Target, the 3'-5' exonuclease domain of the Caenorhabditis elegans Egalitarian protein homolog: NMEKKVVGLDLKTVTVGVDGEIFLSLGVIATTSQIGIFDLASSDVIILESGFKGILESEKVVKVIHDARRVASLLAHKYAVHMRNVFDTQVAHSLLQHEKFNK

Starting design, a 93-residue minibinder: NSKNDIKADLEIKKLKDKDGKDVIEIKGYFEGDSEDDGKPVGFTFIFLDKDLSKKELKKLEKLKKEIKKAQKDSKKALEKAVEVARILFSSLL

Predicted starting complex, target first:
Amino acid sequence: NMEKKVVGLDLKTVTVGVDGEIFLSLGVIATTSQIGIFDLASSDVIILESGFKGILESEKVVKVIHDARRVASLLAHKYAVHMRNVFDTQVAHSLLQHEKFNK
Amino acid sequence: NSKNDIKADLEIKKLKDKDGKDVIEIKGYFEGDSEDDGKPVGFTFIFLDKDLSKKELKKLEKLKKEIKKAQKDSKKALEKAVEVARILFSSLL
Repeated sequence: NMEKKVVGLDLKTVTVGVDGEIFLSLGVIATTSQIGIFDLASSDVIILESGFKGILESEKVVKVIHDARRVASLLAHKYAVHMRNVFDTQVAHSLLQHEKFNK
Repeated sequence: NSKNDIKADLEIKKLKDKDGKDVIEIKGYFEGDSEDDGKPVGFTFIFLDKDLSKKELKKLEKLKKEIKKAQKDSKKALEKAVEVARILFSSLL
């Protein structure tokens, strides 16, 4: 039996240099009663060794993220973290707006 | 006038949120100076008081003391900071 858990997730990035290389800078994770804010700009230790990677990769936990595609690519390519069970609110919002204002 | 070169601290505070509910704020800052220690680690977690067990709180207070003892051993301080983060991420689930 799998209990589903839902967390809100917001991963901020910074762009460095003329080539536009992108890094994670700040993470926010939240439930209805809990919030965590953590620095990602200086170290990947939190991502890789604290169990955060496990949360991101877990099918048991829904990650609700606005505009998740860029962050998912960054996590996969720079951090070897492959998110599962992601609900992207930007995609859902855009689909609703197009249906509402197609005239 | 710092006598310690290692910058590591863990703060655990009981507060009230805007609705008057009891919350616990856990803030950590940890800076190492070797490749094995990695780079600085920083976080803030806020839990409703009821969402963090008495056992978890005792473990966090023990880790706070261990971090203070490890001020001259940046690798040990970082290991304890990671353990704090593990407890806090686990408590979200």

The site comprised a target strand spanning Gln34 to Asp39 and a neighbouring, partly helical surface from Val45 to Ile55. The binder paired its third strand with the former and laid its second helix against the latter. All structures and binding effects were computed rather than measured, and may be mistaken. Residues below belong to the binder unless assigned to the target.

In silico, the first mutant, glycine 28 to valine, phenylalanine 30 to isoleucine and isoleucine 67 to methionine, left affinity essentially unaltered. These positions, in the second strand and first helix, had no stable target contact before or after, which probably explained their tolerance. The starting design remained the current lead.

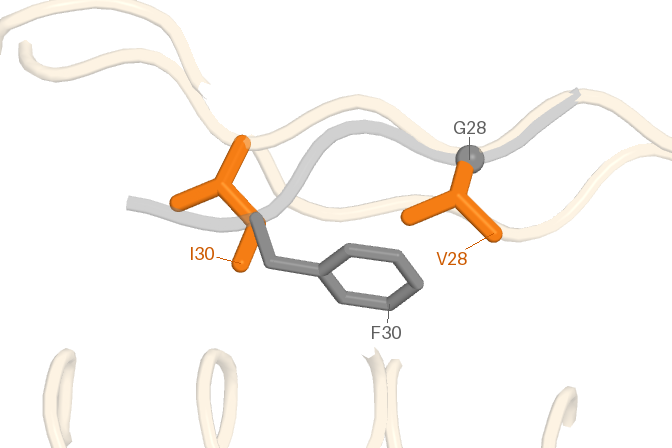
Glycine 28 to valine and phenylalanine 30 to isoleucine, with old side chains gray and new ones orange; target residues, otherwise blue, are too distant to appear. Here and below, any dashes link polar atoms that lie close in one sampled model; some don't hold up in repeat predictions, and the text doesn't count them.

For lysine 39 to threonine with leucine 92 to aspartate, the prediction was that binding deteriorated. Leu92, in the second helix, had packed against target Ile29 and Gln34, whereas aspartate only grazed target Lys5, and the binder shifted. A carboxylate plausibly suited this partly nonpolar patch poorly, although the loop mutation at 39, which lacked stable contacts, was not tested separately.

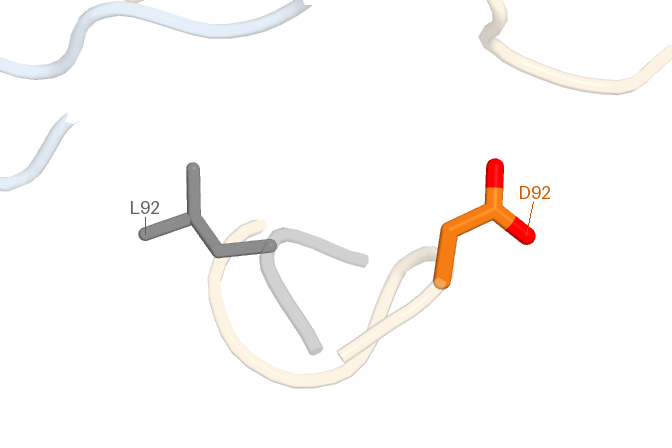
Leucine 92 to aspartate, with the old binder superposed on the new pose and no target residue near enough to draw.

When leucine 52 to proline, glutamate 61 to lysine and alanine 85 to isoleucine were applied, predicted binding persisted about unchanged. Ile85 reached from the second helix to target Ile46 and Ser50, which alanine had scarcely met, while the other two positions stayed off the interface. Losses elsewhere, including the hydrogen bond from Asp51 to target Ser33, may have offset the added packing.

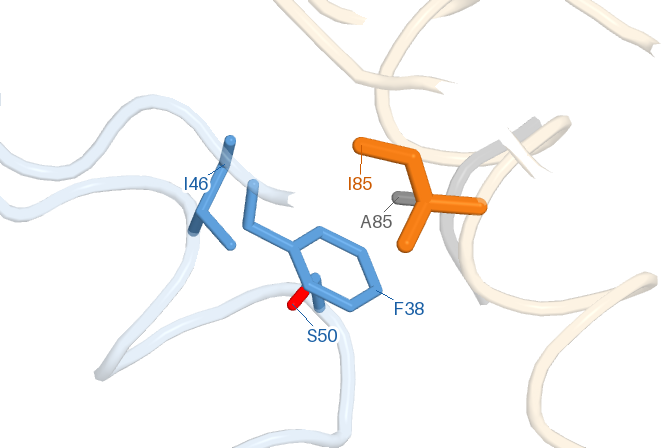
Alanine 85 to isoleucine, with target Phe38, Ile46 and Ser50.

In silico, glycine 42 to lysine with leucine 93 to glutamine raised affinity. Lys42 rested against target Ser42, and the third strand slipped in register, so that Thr44 replaced residue 42 as the backbone partner of target Asp39. The terminal Gln93 gave up leucine's contact with target Ile55. Neither mutation could be credited alone, and both entered the current lead.

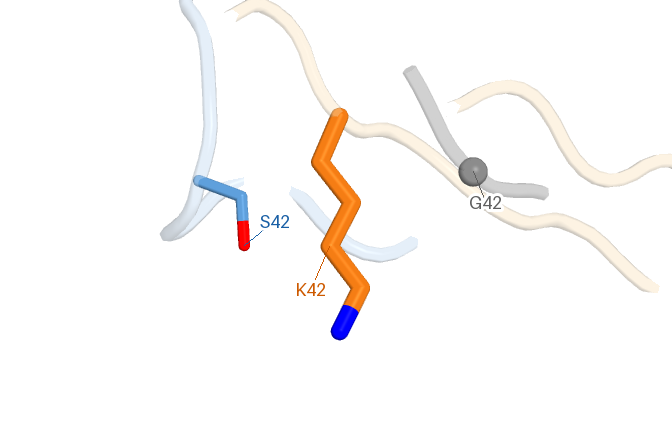
Glycine 42 to lysine beside target Ser42, with the old binder superposed on the new pose.

For threonine 44 to lysine, glutamate 56 to aspartate and serine 91 to threonine, the computed result was a sharp deterioration in binding. The strand moved again, pairing residue 44 with target Ile37 instead of Asp39. Thr91 kept only the backbone hydrogen bond to target Gln34, and position 56 remained off the interface. The altered pairing and the lost side-chain bond may both have contributed.

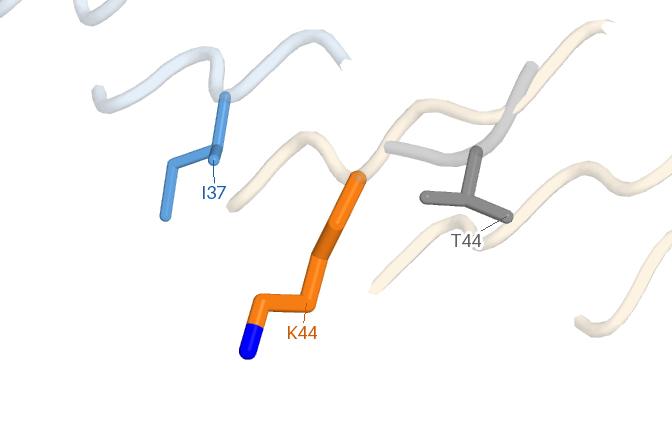
Threonine 44 to lysine beside target Ile37, with the old binder superposed.

When valine 41 to isoleucine and serine 91 to threonine were applied, modelled binding weakened greatly. The larger Ile41 settled against target Ser43, but the pose changed, separating Thr44 from target Asp39 and Phe45 from target Phe38. Thr91 again lacked serine's side-chain bond. A local gain in packing apparently did not compensate for these losses.

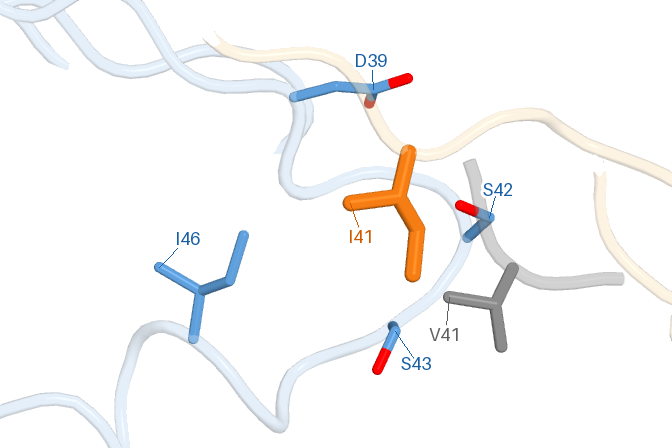
Valine 41 to isoleucine among target Asp39, Ser42, Ser43 and Ile46, with the old binder superposed.

In silico, proline 40 to isoleucine, valine 82 to leucine and alanine 85 to leucine increased affinity. Leu82 extended valine's contact with target Glu49 to target Val45 and Ser50, and Leu85 packed against that serine, which alanine had only brushed. Ile40 made no stable contact. The longer leucines probably filled space between the second helix and the target, and all three mutations were carried forward.

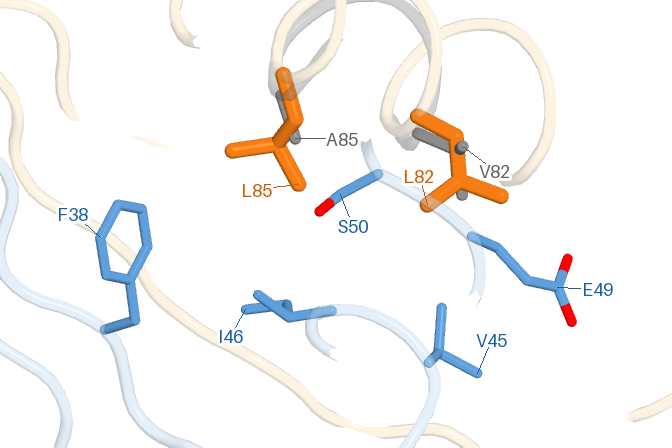
Valine 82 to leucine and alanine 85 to leucine, with target Phe38, Val45, Ile46, Glu49 and Ser50.

For phenylalanine 47 to serine, glutamate 56 to aspartate and serine 91 to threonine, the prediction was poorer binding. The Phe47 ring had covered target Gly36 and Phe38, whereas serine hardly reached the target strand. Thr91 kept a side-chain hydrogen bond to target Gln34, and Asp56 had no stable contact. In this pose, serine seemed to give up packing without gaining a polar partner.

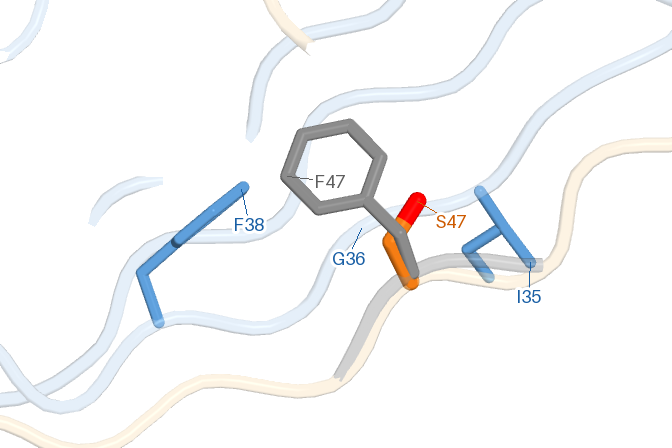
Phenylalanine 47 to serine, with target Ile35, Gly36 and Phe38.

When threonine 44 to lysine was combined with phenylalanine 47 to serine, predicted binding weakened markedly. Ser47 again forfeited the aromatic packing. Lys44 preserved the backbone pairing with target Asp39 and also lay against that residue, so the contacts did not explain the size of the decline.

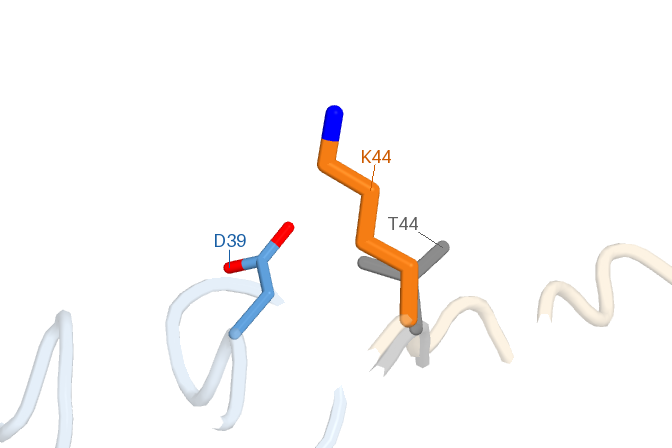
Threonine 44 to lysine, with target Asp39.

In silico, phenylalanine 47 to serine, alanine 81 to threonine and serine 91 to threonine raised affinity, and this mutant became the current lead. Here Ser47 hydrogen-bonded to target Gln34, as did Thr91. Lys39 gained a salt bridge to target Glu49, and the strand was back in its starting register. The earlier mutant containing Ser47 and Thr91 differed only at positions 56 and 81, neither in stable contact with the target, so the cause of the different arrangement remained unclear.

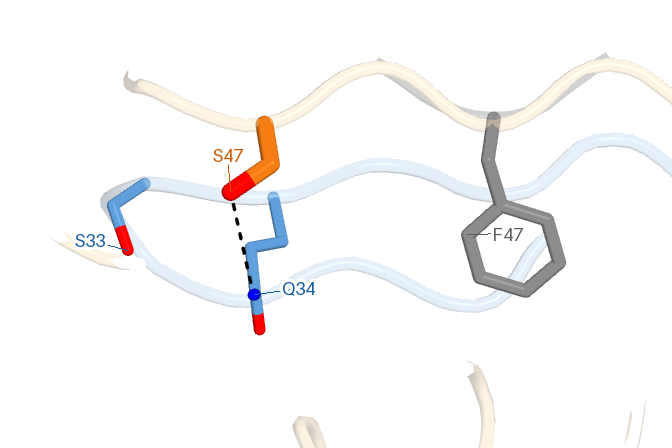
Phenylalanine 47 to serine beside target Ser33 and Gln34, with the old binder superposed.

For lysine 42 to histidine, threonine 44 to phenylalanine and phenylalanine 89 to tyrosine, the computed result was far poorer binding. The binder could not be placed reliably. In the current lead, residues 42 and 44 paired with the target strand, and Phe89 occupied a pocket lined by target Ile29, Phe38, Phe52 and Ile55. Burying a hydroxyl there or crowding the strand could have been responsible.

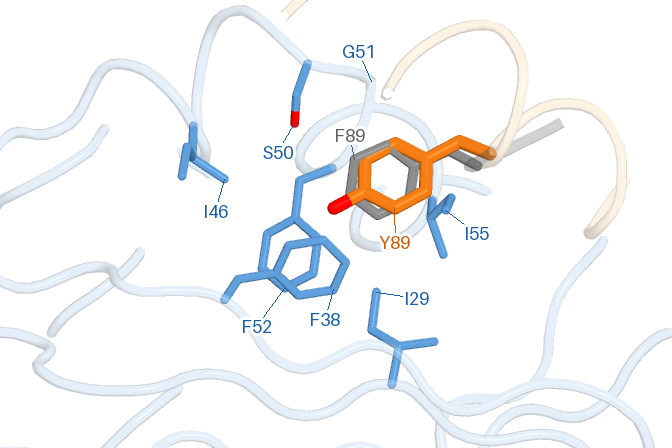
Phenylalanine 89 to tyrosine, with target Ile29, Phe38, Phe52, Ile55 and neighbours.

When phenylalanine 45 to tyrosine and serine 47 to tryptophan were applied, modelled binding stayed about level. Both rings reached target Phe38, but the strand slipped, and the Ser47 hydrogen bond and Lys39 salt bridge disappeared. Aromatic packing appeared to replace polar contacts without net benefit, and the current lead was retained.

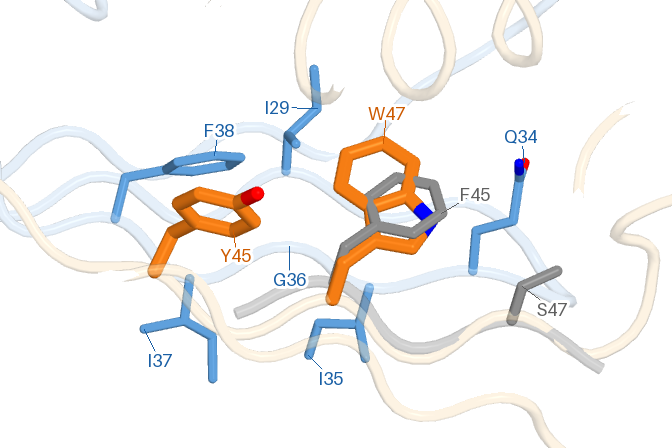
Serine 47 to tryptophan and phenylalanine 45 to tyrosine beside target Ile29 and Gln34 to Phe38, with the old binder superposed.

In silico, lysine 39 to arginine, phenylalanine 89 to glutamine and glutamine 93 to lysine lowered affinity. Arg39 preserved the salt bridge. Gln89 hydrogen-bonded to target Ser50 and the adjacent backbone but lost target Ile29 and Phe38, while Lys93 withdrew from target Ile55 and Val61. The new hydrogen bonds probably did not repay the loss of hydrophobic burial.

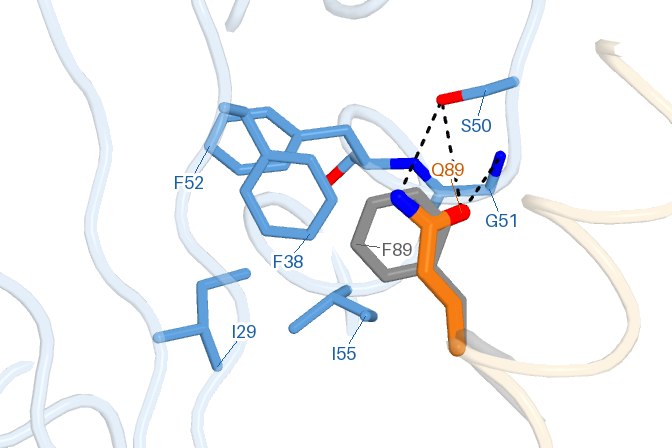
Phenylalanine 89 to glutamine, with target Ile29, Phe38, Ser50, Gly51, Phe52 and Ile55.

For isoleucine 46 to serine with aspartate 51 to leucine, the prediction was a severe loss of binding, with no dependable pose. Ile46 had paired with the backbone of target Ile35, and the loop residue Asp51 had hydrogen-bonded to target Ser33. Serine favours strands less than isoleucine does, and a leucine side chain cannot hydrogen-bond, so either mutation might have loosened this end of the interface.

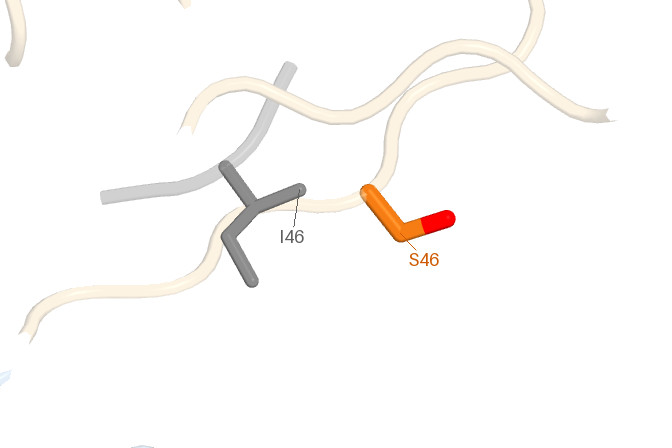
Isoleucine 46 to serine, with the old binder superposed and no target residue near enough to draw.

When phenylalanine 43 to arginine, threonine 44 to phenylalanine and phenylalanine 89 to valine were applied, predicted binding weakened drastically. The binder's position became uncertain. Phe43 and Phe89 had both contacted target Phe38, so introducing a charge at one and a short side chain at the other plausibly dismantled an aromatic cluster. A contribution from Phe44 could not be excluded.

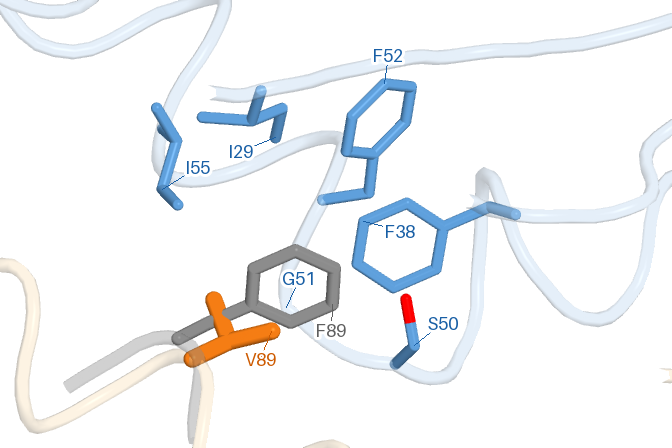
Phenylalanine 89 to valine, with target Ile29, Phe38, Ser50, Gly51, Phe52 and Ile55.

In silico, isoleucine 46 to threonine, leucine 78 to methionine and threonine 91 to serine greatly lowered affinity. Residue 46 paired with target Ile37 instead of Ile35, the Lys39 salt bridge broke, and residue 91 exchanged its bond to target Gln34 for a backbone bond to target Lys5. Position 78 lost only a marginal contact. Both polar replacements of Ile46 thus accompanied large declines, suggesting a preference for a hydrophobic residue, although neither was isolated.

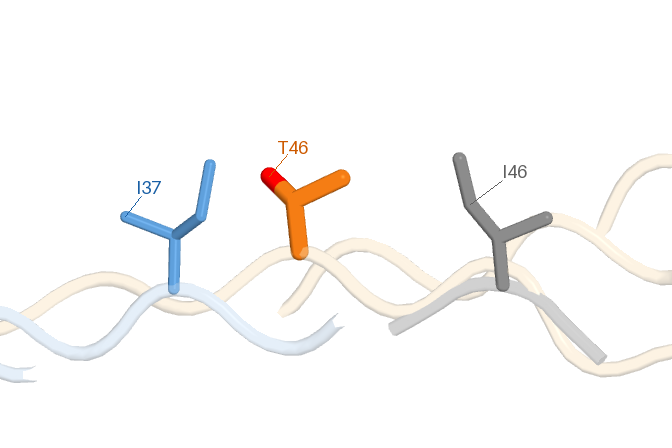
Isoleucine 46 to threonine beside target Ile37, with the old binder superposed.

For serine 47 to alanine, phenylalanine 89 to leucine and leucine 92 to isoleucine, the prediction was that binding held steady. Leu89 retained most of the pocket contacts, and Ile92 still met target Ile29 and Ile55, although Ala47 lost the hydrogen bond to target Gln34. Conserved hydrophobic bulk apparently sufficed, but the mutations were not carried forward.

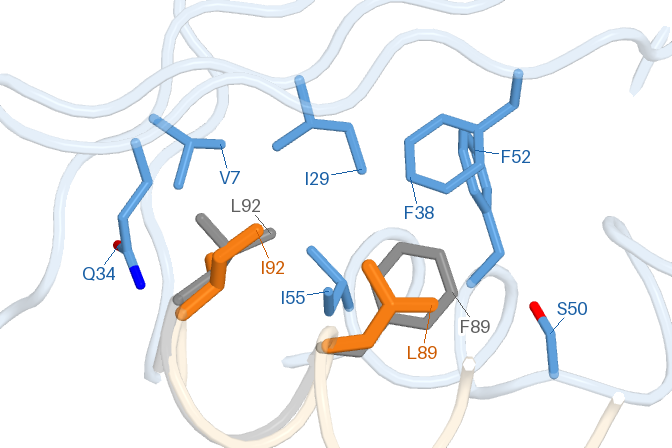
Phenylalanine 89 to leucine and leucine 92 to isoleucine, with target Ile29, Phe38, Phe52, Ile55 and neighbours.

When phenylalanine 45 to leucine, arginine 86 to leucine and leucine 92 to histidine were applied, modelled binding weakened severely, and no reliable complex emerged. Phe45 had contacted target Gln34, Arg86 had hydrogen-bonded to the backbone of target Glu49, and Leu92 had covered target Ile29 and Ile55. Removing arginine's hydrogen bond or placing polar histidine on a nonpolar patch was a plausible cause, but the three effects were inseparable.

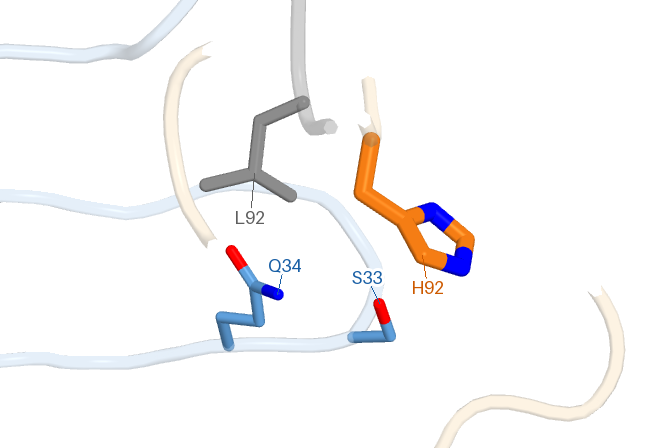
Leucine 92 to histidine beside target Ser33 and Gln34, with the old binder superposed.

The best design overall was the tenth mutant, which differed from the start by Ile40, Lys42, Ser47, Thr81, Leu82, Leu85, Thr91 and Gln93. It was predicted to bind far better than the starting design, through a confidently modelled interface.

Final design: NSKNDIKADLEIKKLKDKDGKDVIEIKGYFEGDSEDDGKIVKFTFISLDKDLSKKELKKLEKLKKEIKKAQKDSKKALEKTLEVLRILFSTLQ

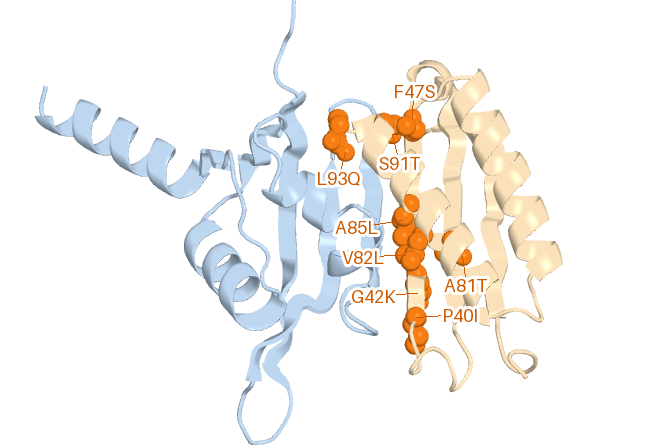
The final complex, with the target pale blue, the binder pale orange and side chains differing from the start as orange spheres.

Overall, the predictions favoured a binder strand whose backbone paired through positions 42, 44, 46 and 48 with target Asp39, Ile37, Ile35 and Ser33, and which carried aromatic Phe43 and the β-branched Thr44 and Ile46. On the second helix, they favoured leucines at 82 and 85 against target Ser50, Arg86 bonded to the target backbone, phenylalanine or leucine in the pocket at 89, and leucine or isoleucine at 92. Polar contacts bordered this core, joining Lys39 to target Glu49, Asp51 to target Ser33, and Ser47 and Thr91 to target Gln34, although the value of the last pair depended on the accompanying mutations.

The predictions disfavoured mutants with polar or small residues at 89, polar or charged residues at 43, 46 or 92, lysine or phenylalanine at 44, or leucine in place of the hydrogen-bonding side chains at 51 and 86. Because mutations were always made in combination, each of these preferences remained an inference.